The target is an HMA domain-containing protein from Alphaproteobacteria.

Target sequence, possibly a single domain of the protein: MSALFAAPAFAAEQVVRLEVGGLTCPSCSFIVGNSLKSVESVVIEDFAEGEDPSEGLYTVRFDDEVTSTDALIAAVEENGYPAALLEDPVSGEGS

Starting antibody Fv, with the heavy chain (HC) and light chain (LC) each numbered sequentially: VH: QVQLVQSGAEVKKPGASVKVSCKASGYDFTSYYMNWMRQAPGQGLEWMGWINARNGDTTYADKFQGRVTFTLDTSISTAYMELSRLRSDDTAVYYCARDPFEFEDFDEGYWGQGTLVTVSS VL: DVVMTQSPLSLPVTLGQPASISCRSSQSLHELAGIYLLHWYLQKPGQSPQLLIYLASDRASGVPDRFSGSGSGTDFTLKISRVEAEDVGVYYCMQAEYAPYTFGQGTKLEIK

Computed backbone of the complex, before any changes:
């Protein structure tokens, strides 16, 4: 029976997709990206424009022992950009 | 390595048009905005506008609205700035410059080498 | 349009002495995600402008630590703690929050 001690690292790390609106300028997506990176443990893995160019989709990895999805949303909204988790939660298989 | 290489100097008469090219290399051209600036001899920098290389959307500074057109040829990663109805006070060095990445550390910004356009009667 | 006003426009400085350049905006710039969209460029004689300070206070790659930027709202400052001969050129601030992007008039730094 192999030890799966790496599980705490798996359990602590999550990847979510955050849909952000109001991206109507060249610097807008940078401001949002910087607000997300200011949250503890956050790494942006990807950014894609939505079908509407004023919307963007951020793929974000973070340590859920120190940061939450509520903290991600709050950081983005504090700078005036509406944000929501993408409709399908990425947190649990079989939830 | 990111480079922006502009077309060579031009001499024009008043009333003519000029089209300056800016060929990009070393990055995904359609993922960034391209800015255009100019600088008259002995004077400061002036922003002319931007073009979104992904979808072709443009924003022009009011001063140039109606006289300037930004275009792209994405097959050769090239941006163009055309200024019409030239006047002697359009004599300047024209620059293209790329905006930074949105989710990485701010880059140094990349500017073309400049294109001198001289408008003389 | 947001007007960026630099002071002074001409800055003769003795080698090794400090220098300070002010940039004031006609409209308050917002603190967005802890940063300001206010940049400083140095244009050395005969060259294209090159980024010196970005986001009000961050030094671009390769910029010596004798350069620093600060400020908020309408008032921003570039400081050089000890001026060297290679610092000669024209310094521009630029705001990138509001279209059209606007530059200050430039500050010409010279060694006297």
């Amino acid at each position: 029976m192999s030890a799966l001690f790496a599980a705490p690292a798996f359990a602590a790390e999550q990847v979510v997709r955050l849909e952000v609106g109001g991206l109507t300028c060249p610097s807008c997506s940078f401001i949002v990206g910087n607000s997300l990176k200011s949250v503890e443990s956050v790494v942006i893995e990807d950014f894609a424009e939505g079908e509407d160019p004023s919307e963007g989709l951020y793929t974000v990895r973070f340590d859920d022992e120190v940061t939450s999805t509520d903290a991600l949303i709050a950081a983005v909204e504090e700078n005036g950009y509406p944000a929501a988790l993408l409709e399908d939660p990425v947190s649990g298989e079989g939830s | 390595q990111v480079q922006l290489v502009q077309s060579g100097a031009e001499v024009k008469k008043p009333g003519a048009s000029v089209k300056v090219s800016c060929k990009a290399s070393g990055y995904d051209f359609t993922s960034y905005y391209m800015n255009w600036m100019r600088q008259a001899p002995g004077q400061g920098l002036e922003w002319m506008g931007w073009i979104n290389a992904r979808n072709g959307d443009t924003t022009y500074a009011d001063k140039f609205q109606g006289r300037v057109t930004f275009t792209l040829d994405t097959s050769i990663s090239t941006a163009y700035m055309e200024l019409s109805r030239l006047r002697s006070d359009d004599t300047a060095v024209y620059y293209c410059a790329r905006d930074p990445f949105e989710f990485e550390d701010f880059d140094e910004g990349y500017w073309g080498q400049g294109t001198l356009v001289t408008v003389s009667s | 349009d947001v007007v960026m006003t630099q002071s002074p426009l001409s800055l003769p400085v003795t080698l090794g002495q400090p220098a300070s350049i002010s940039c004031r905006s006609s409209q308050s710039l917002h603190e967005l995600a802890g940063i300001y969209l206010l940049h400083w460029y140095l244009q050395k004689p005969g060259q294209s402008p090159q980024l010196l300070i970005y986001l009000a206070s961050d030094r671009a790659s390769g910029v010596p630590d004798r350069f620093s930027g600060s400020g908020s709202g309408t008032d921003f400052t570039l400081k050089i703690s000890r001026v060297e001969a290679e610092d000669v050129g024209v310094y521009y601030c630029m705001q990138a929050e509001y279209a059209p992007y606007t530059f200050g008039q430039g500050t010409k730094l010279e060694i006297k």

Every structure and binding effect described here is computed rather than measured.

Judged against the starting design, HC D99Y confers greatly diminished predicted binding. In CDR-H3, HC D99 rests against P26, a loop residue of the target. With tyrosine there, the complex cannot be modelled with confidence. The ring may be too bulky for the site, though the loss of charge could also matter. The starting design remains the current lead.

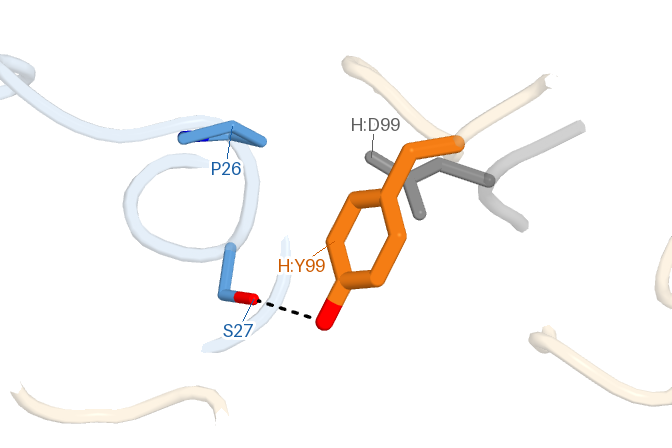
HC D99Y beside target P26 and S27, with the old side chain in gray, the new one in orange and target residues in blue. The close-ups each come from a single predicted structure, whose polar contacts are dashed; the text follows the consensus of the predictions, so the two can differ.

Binding with HC D105E is predicted to improve greatly. The CDR-H3 aspartate only grazes target K37, and the longer glutamate only grazes F30 and K37. Elsewhere, HC Y33 and W50 gain contact with target C25 and HC N55 reaches target P53, while HC F103 loses target I44. The benefit may come from this resettling of the interface, since the glutamate's own contacts explain little. This mutant becomes the current lead.

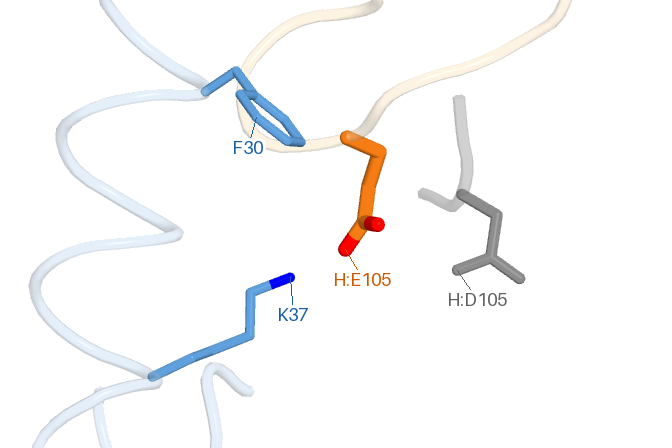
HC D105E near target F30 and K37, with the old binder laid onto the new pose.

With LC I35V in place, the binder roughly matches the current lead in predicted binding. The CDR-L1 isoleucine lies against target F30. Valine, one carbon smaller, gives up that contact and just brushes target I31 and N34, while LC A33 picks up target I31. These small changes in nonpolar packing may cancel out. The replacement is not kept.

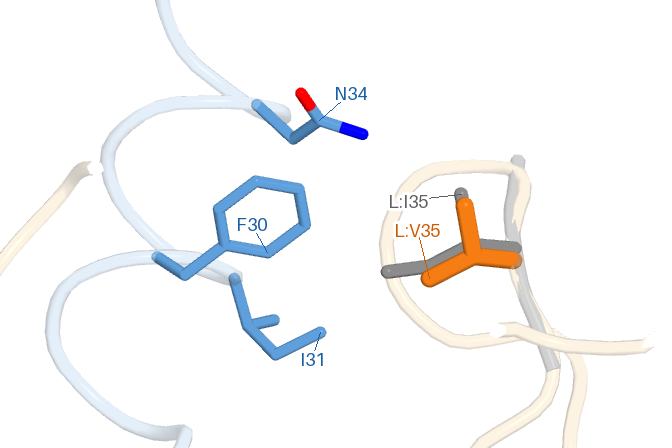
LC I35V with target F30, I31 and N34.

The binder with HC R54K should bind the target about as avidly as the current lead. At this CDR-H2 position, both arginine and lysine lie against target E49, a strand residue, and form a salt bridge with it. Either long, positively charged side chain appears to serve. Arginine stays.

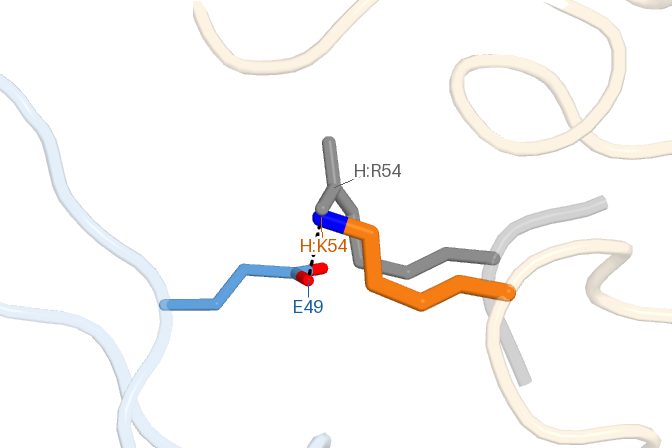
HC R54K with target E49.

Judged against the current lead, LC A33G confers improved predicted binding. The CDR-L1 alanine touches target N34 and S35 and hydrogen-bonds through its backbone to target N34 and N79. Glycine gives up the packing but keeps the bonds, and HC E104 gains contact with target S29. A more flexible residue with no methyl group may let the backbone sit more comfortably against this helical surface. The replacement is carried forward with HC D105E.

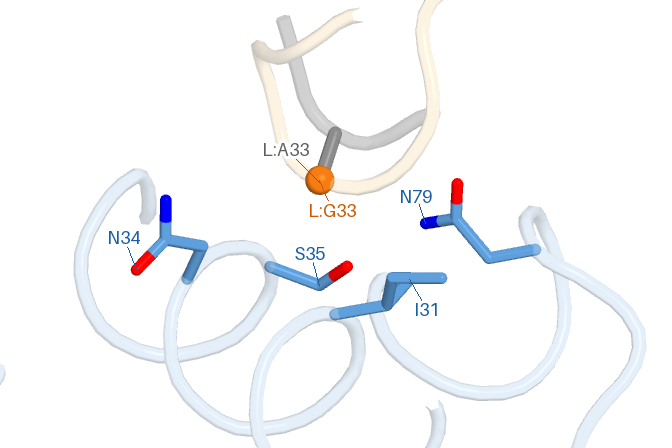
LC A33G with target I31, N34, S35 and N79.

Predicted binding with HC D99T worsens sharply. Threonine still meets target P26, as aspartate does, but the binder shifts on the target. HC F101 loses target P26 and HC E104 loses target S29 and F47, while LC I35 and L37 gain target N34 and I31, respectively. Touching the proline is evidently not enough, and the aspartate may help hold CDR-H3 in shape. The current lead stands.

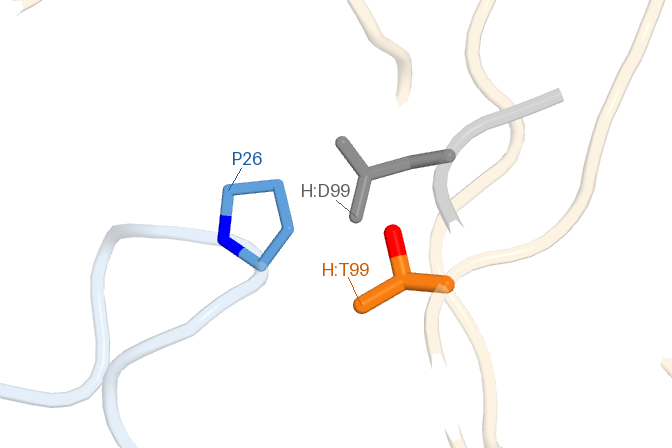
HC D99T with target P26.

With LC G33H in place, the binder is expected to underperform the current lead. Histidine leans on target S35 and S38 and hydrogen-bonds to S38, but glycine's backbone bonds to target N34 and N79 disappear. The ring probably keeps the loop from approaching those asparagines, and its own contacts seem a poor exchange. Glycine is retained.

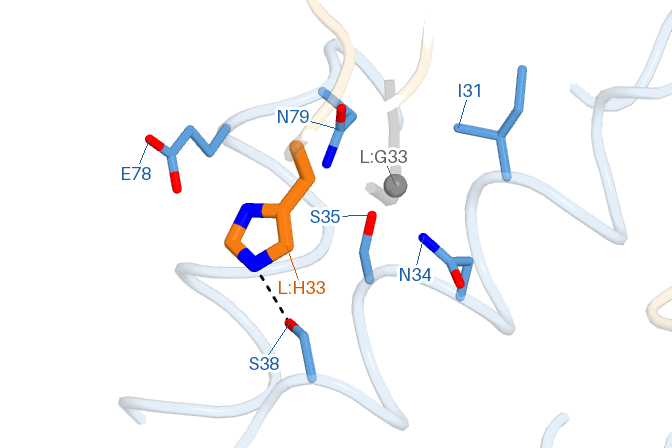
LC G33H with target I31, N34, S35, S38, E78 and N79.

The binder with LC L32F should bind the target less avidly than the current lead. The CDR-L1 leucine sits against target I31. Phenylalanine keeps that contact, reaches target N79 and forms a backbone hydrogen bond to target N34, and LC L37 also gains target I31. However, neighbouring LC G33 loses its backbone bond to target N79, which may be worth more than the added contacts. Leucine stays.

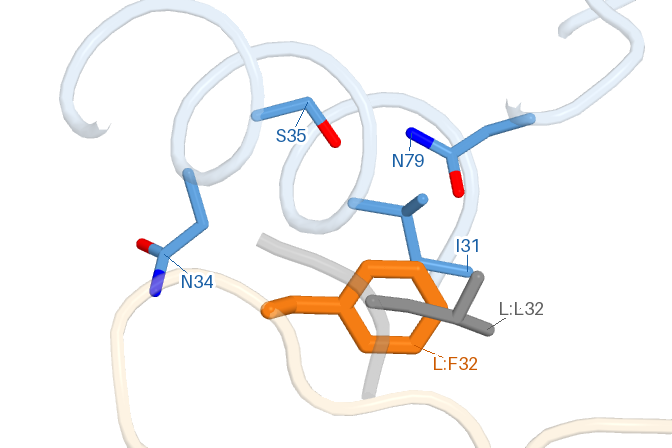
LC L32F near target I31, N34, S35 and N79, with the old binder laid onto the new pose.

Judged against the current lead, HC F106V confers essentially no change in predicted binding. Phenylalanine and valine at this CDR-H3 position both rest on target F30. The contact therefore seems to need a nonpolar partner, though not necessarily an aromatic one. The replacement is not carried forward.

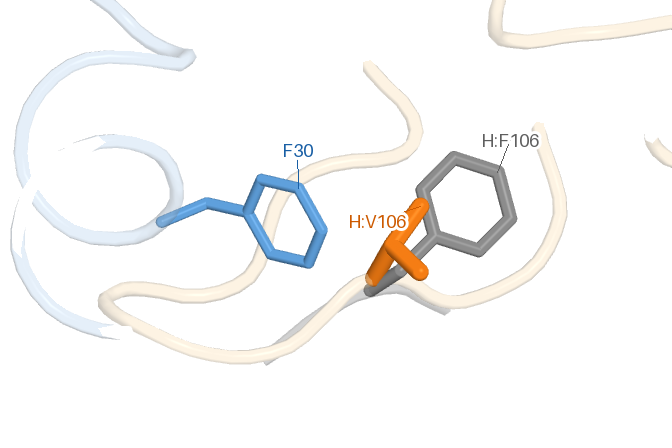
HC F106V with target F30.

Binding with HC D99I is computed to worsen greatly. Whereas aspartate sits against target P26, the isoleucine mutant yields no reliable bound structure, so its contacts cannot be read. Isoleucine resembles threonine in being uncharged and branched near the backbone, and either feature could disturb CDR-H3. Aspartate is retained.

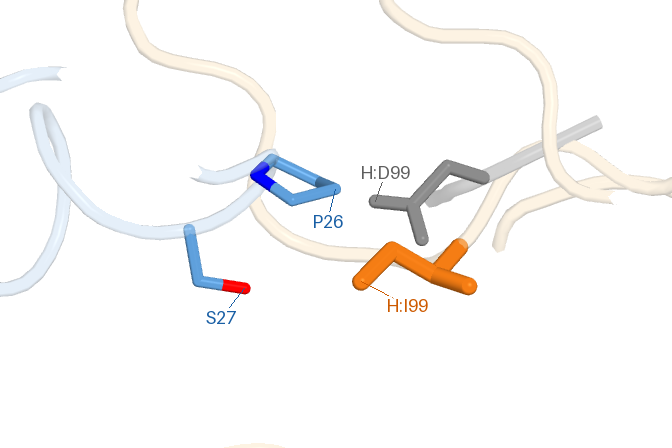
HC D99I with target P26 and S27.

With HC E105L in place, the binder is predicted to roughly match the current lead. Glutamate and leucine each only skim target F30. A negative charge thus appears unnecessary here, and the earlier gain may owe more to removing aspartate than to adding glutamate. The current lead keeps HC E105.

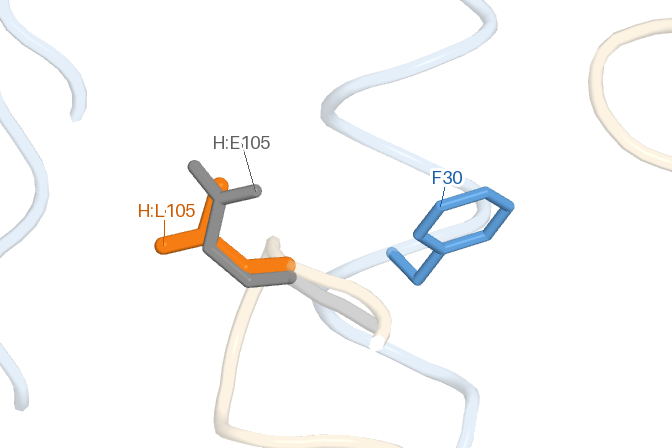
HC E105L with target F30.

The binder with HC D99N and HC F101L together should bind the target far less avidly than the current lead. Asparagine preserves the contact with target P26. In the same loop, HC F101 covers target P26, S27 and F30, which leucine scarcely reaches. HC E104 also loses target S29 and F47, and HC F106 loses target F30, although HC F103 gains target I44 and Y58 and LC L37 gains target I31. The missing ring, the missing charge or both could be responsible. Neither replacement is kept.

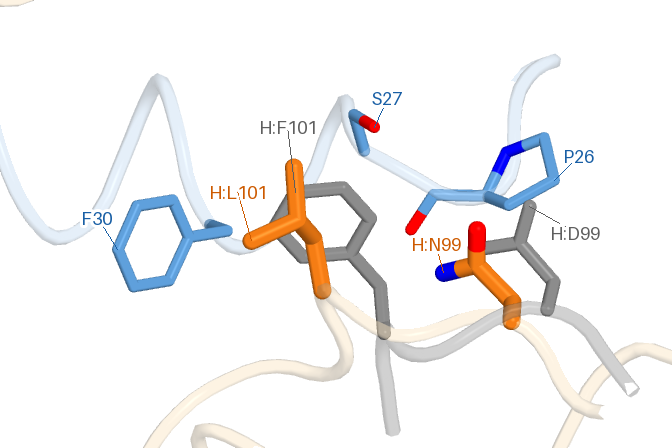
HC D99N and HC F101L with target P26, S27 and F30.

Judged against the current lead, HC F106D confers greatly diminished binding in the prediction. Phenylalanine contacts target F30, but aspartate finds no lasting partner and the binder moves. HC F101 comes away from target P26, S27 and F30. New contacts of HC E102, HC F103 and LC I35 with target F30, I44 and I31, respectively, do not compensate. Since the smaller valine is tolerated, the likely problem is a charge placed in a nonpolar cluster. The current lead is unchanged.

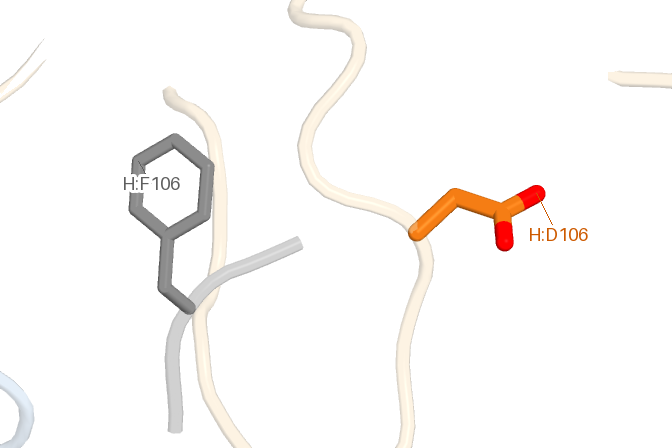
HC F106D, with the old binder laid onto the new pose and no target residue close enough to be drawn.

Binding with HC F103R and HC E104L together is predicted to improve. In the current lead, HC F103 touches target F47 and HC E104 touches target S29 and F47. Arginine still lies against target F47 and also hydrogen-bonds to that residue's backbone, while its own backbone bonds to target S29 and to the backbone of target F30. Leucine keeps target S29 and F47 and extends to I44 and Y58, on a largely nonpolar strand surface that plausibly suits it better than glutamate. Neither CDR-H3 replacement is tested alone, so the gain belongs to the pair. This mutant becomes the current lead.

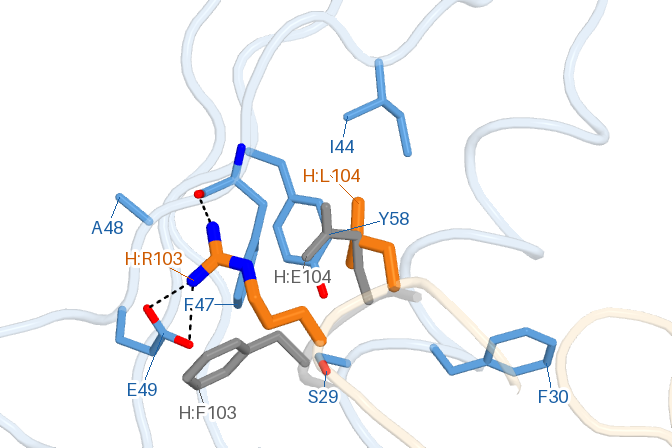
HC F103R and HC E104L with target S29, F30, I44, F47, A48, E49 and Y58.

With HC R103K in place, the binder is expected to perform about as well as the current lead. Lysine retains the backbone bonds to target S29 and F30 and still lies along target F47, but lacks arginine's hydrogen bond to the F47 backbone. That bond therefore seems to contribute little. Arginine stays.

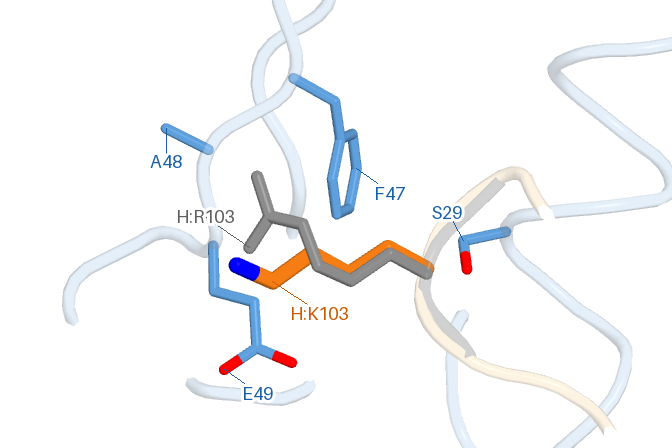
HC R103K with target S29, F47, A48 and E49.

The binder with HC Y33L should bind the target far less avidly than the current lead. The CDR-H1 tyrosine spans target C25 and P26, whereas leucine reaches only P26. Aromatic rings often stack well on proline, and a branched aliphatic group may be unable to cover this loop in the same way. Tyrosine is retained.

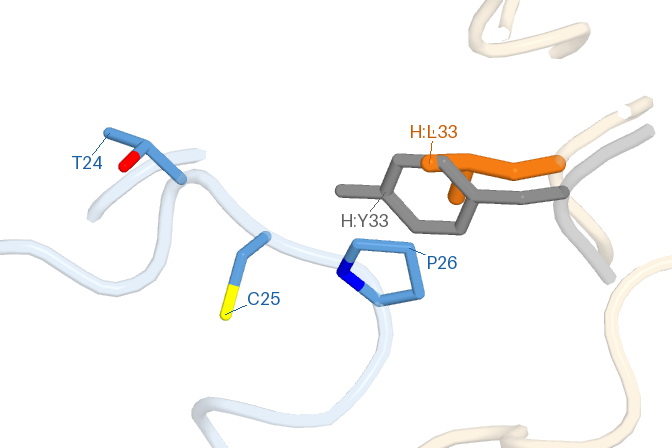
HC Y33L with target T24, C25 and P26.

Judged against the current lead, HC Y33E confers diminished predicted binding. Glutamate likewise keeps target P26 and loses C25, and HC R54 no longer packs against target E49. The penalty is milder than with leucine, a difference the contacts do not explain. Both results suggest that tyrosine offers more than hydrophobicity, perhaps its broad, flat shape. The replacement is not kept.

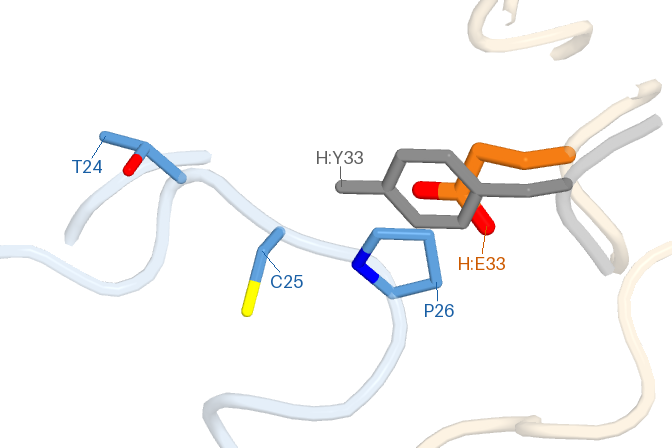
HC Y33E with target T24, C25 and P26.

The best design overall carries HC F103R, HC E104L, HC D105E and LC A33G. It is predicted to bind far better than the starting design, and its interface is modelled with confidence.

Final sequence: VH: QVQLVQSGAEVKKPGASVKVSCKASGYDFTSYYMNWMRQAPGQGLEWMGWINARNGDTTYADKFQGRVTFTLDTSISTAYMELSRLRSDDTAVYYCARDPFERLEFDEGYWGQGTLVTVSS VL: DVVMTQSPLSLPVTLGQPASISCRSSQSLHELGGIYLLHWYLQKPGQSPQLLIYLASDRASGVPDRFSGSGSGTDFTLKISRVEAEDVGVYYCMQAEYAPYTFGQGTKLEIK

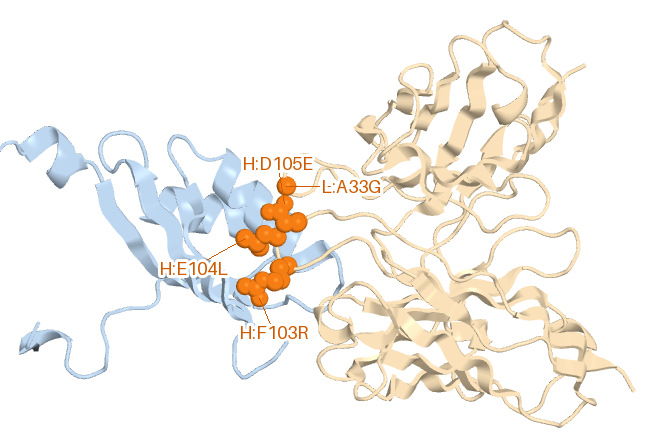
The whole final complex, with the target in pale blue, the binder in pale orange and the side chains that differ from the start as orange spheres.

The predictions favor a binder that surrounds target P26 with the aromatic rings of HC Y33, W50 and F101, alongside aspartate at HC 99. The evidence is strongest for HC Y33 and D99, since HC W50 is never varied and HC F101 changes only as part of a pair. Target F30 calls for a nonpolar partner at HC 106, where phenylalanine or valine serves. Toward the target's strands, the favored combination is arginine or lysine at HC 103, lying along F47 with its backbone bonded to S29 and F30, and leucine at HC 104 against I44, F47 and Y58. Either arginine or lysine at HC 54 pairs with target E49, and HC 105 does better with glutamate or leucine than with aspartate. On the helical surface, the predictions prefer leucine at LC 32 against target I31, and glycine at LC 33 with its backbone bonded to target N34 and N79.

They disfavor replacing HC D99, removing the ring at HC 33, placing a negative charge at HC 106, and adding bulk at LC 32 or 33, even when the larger side chain makes new contacts of its own.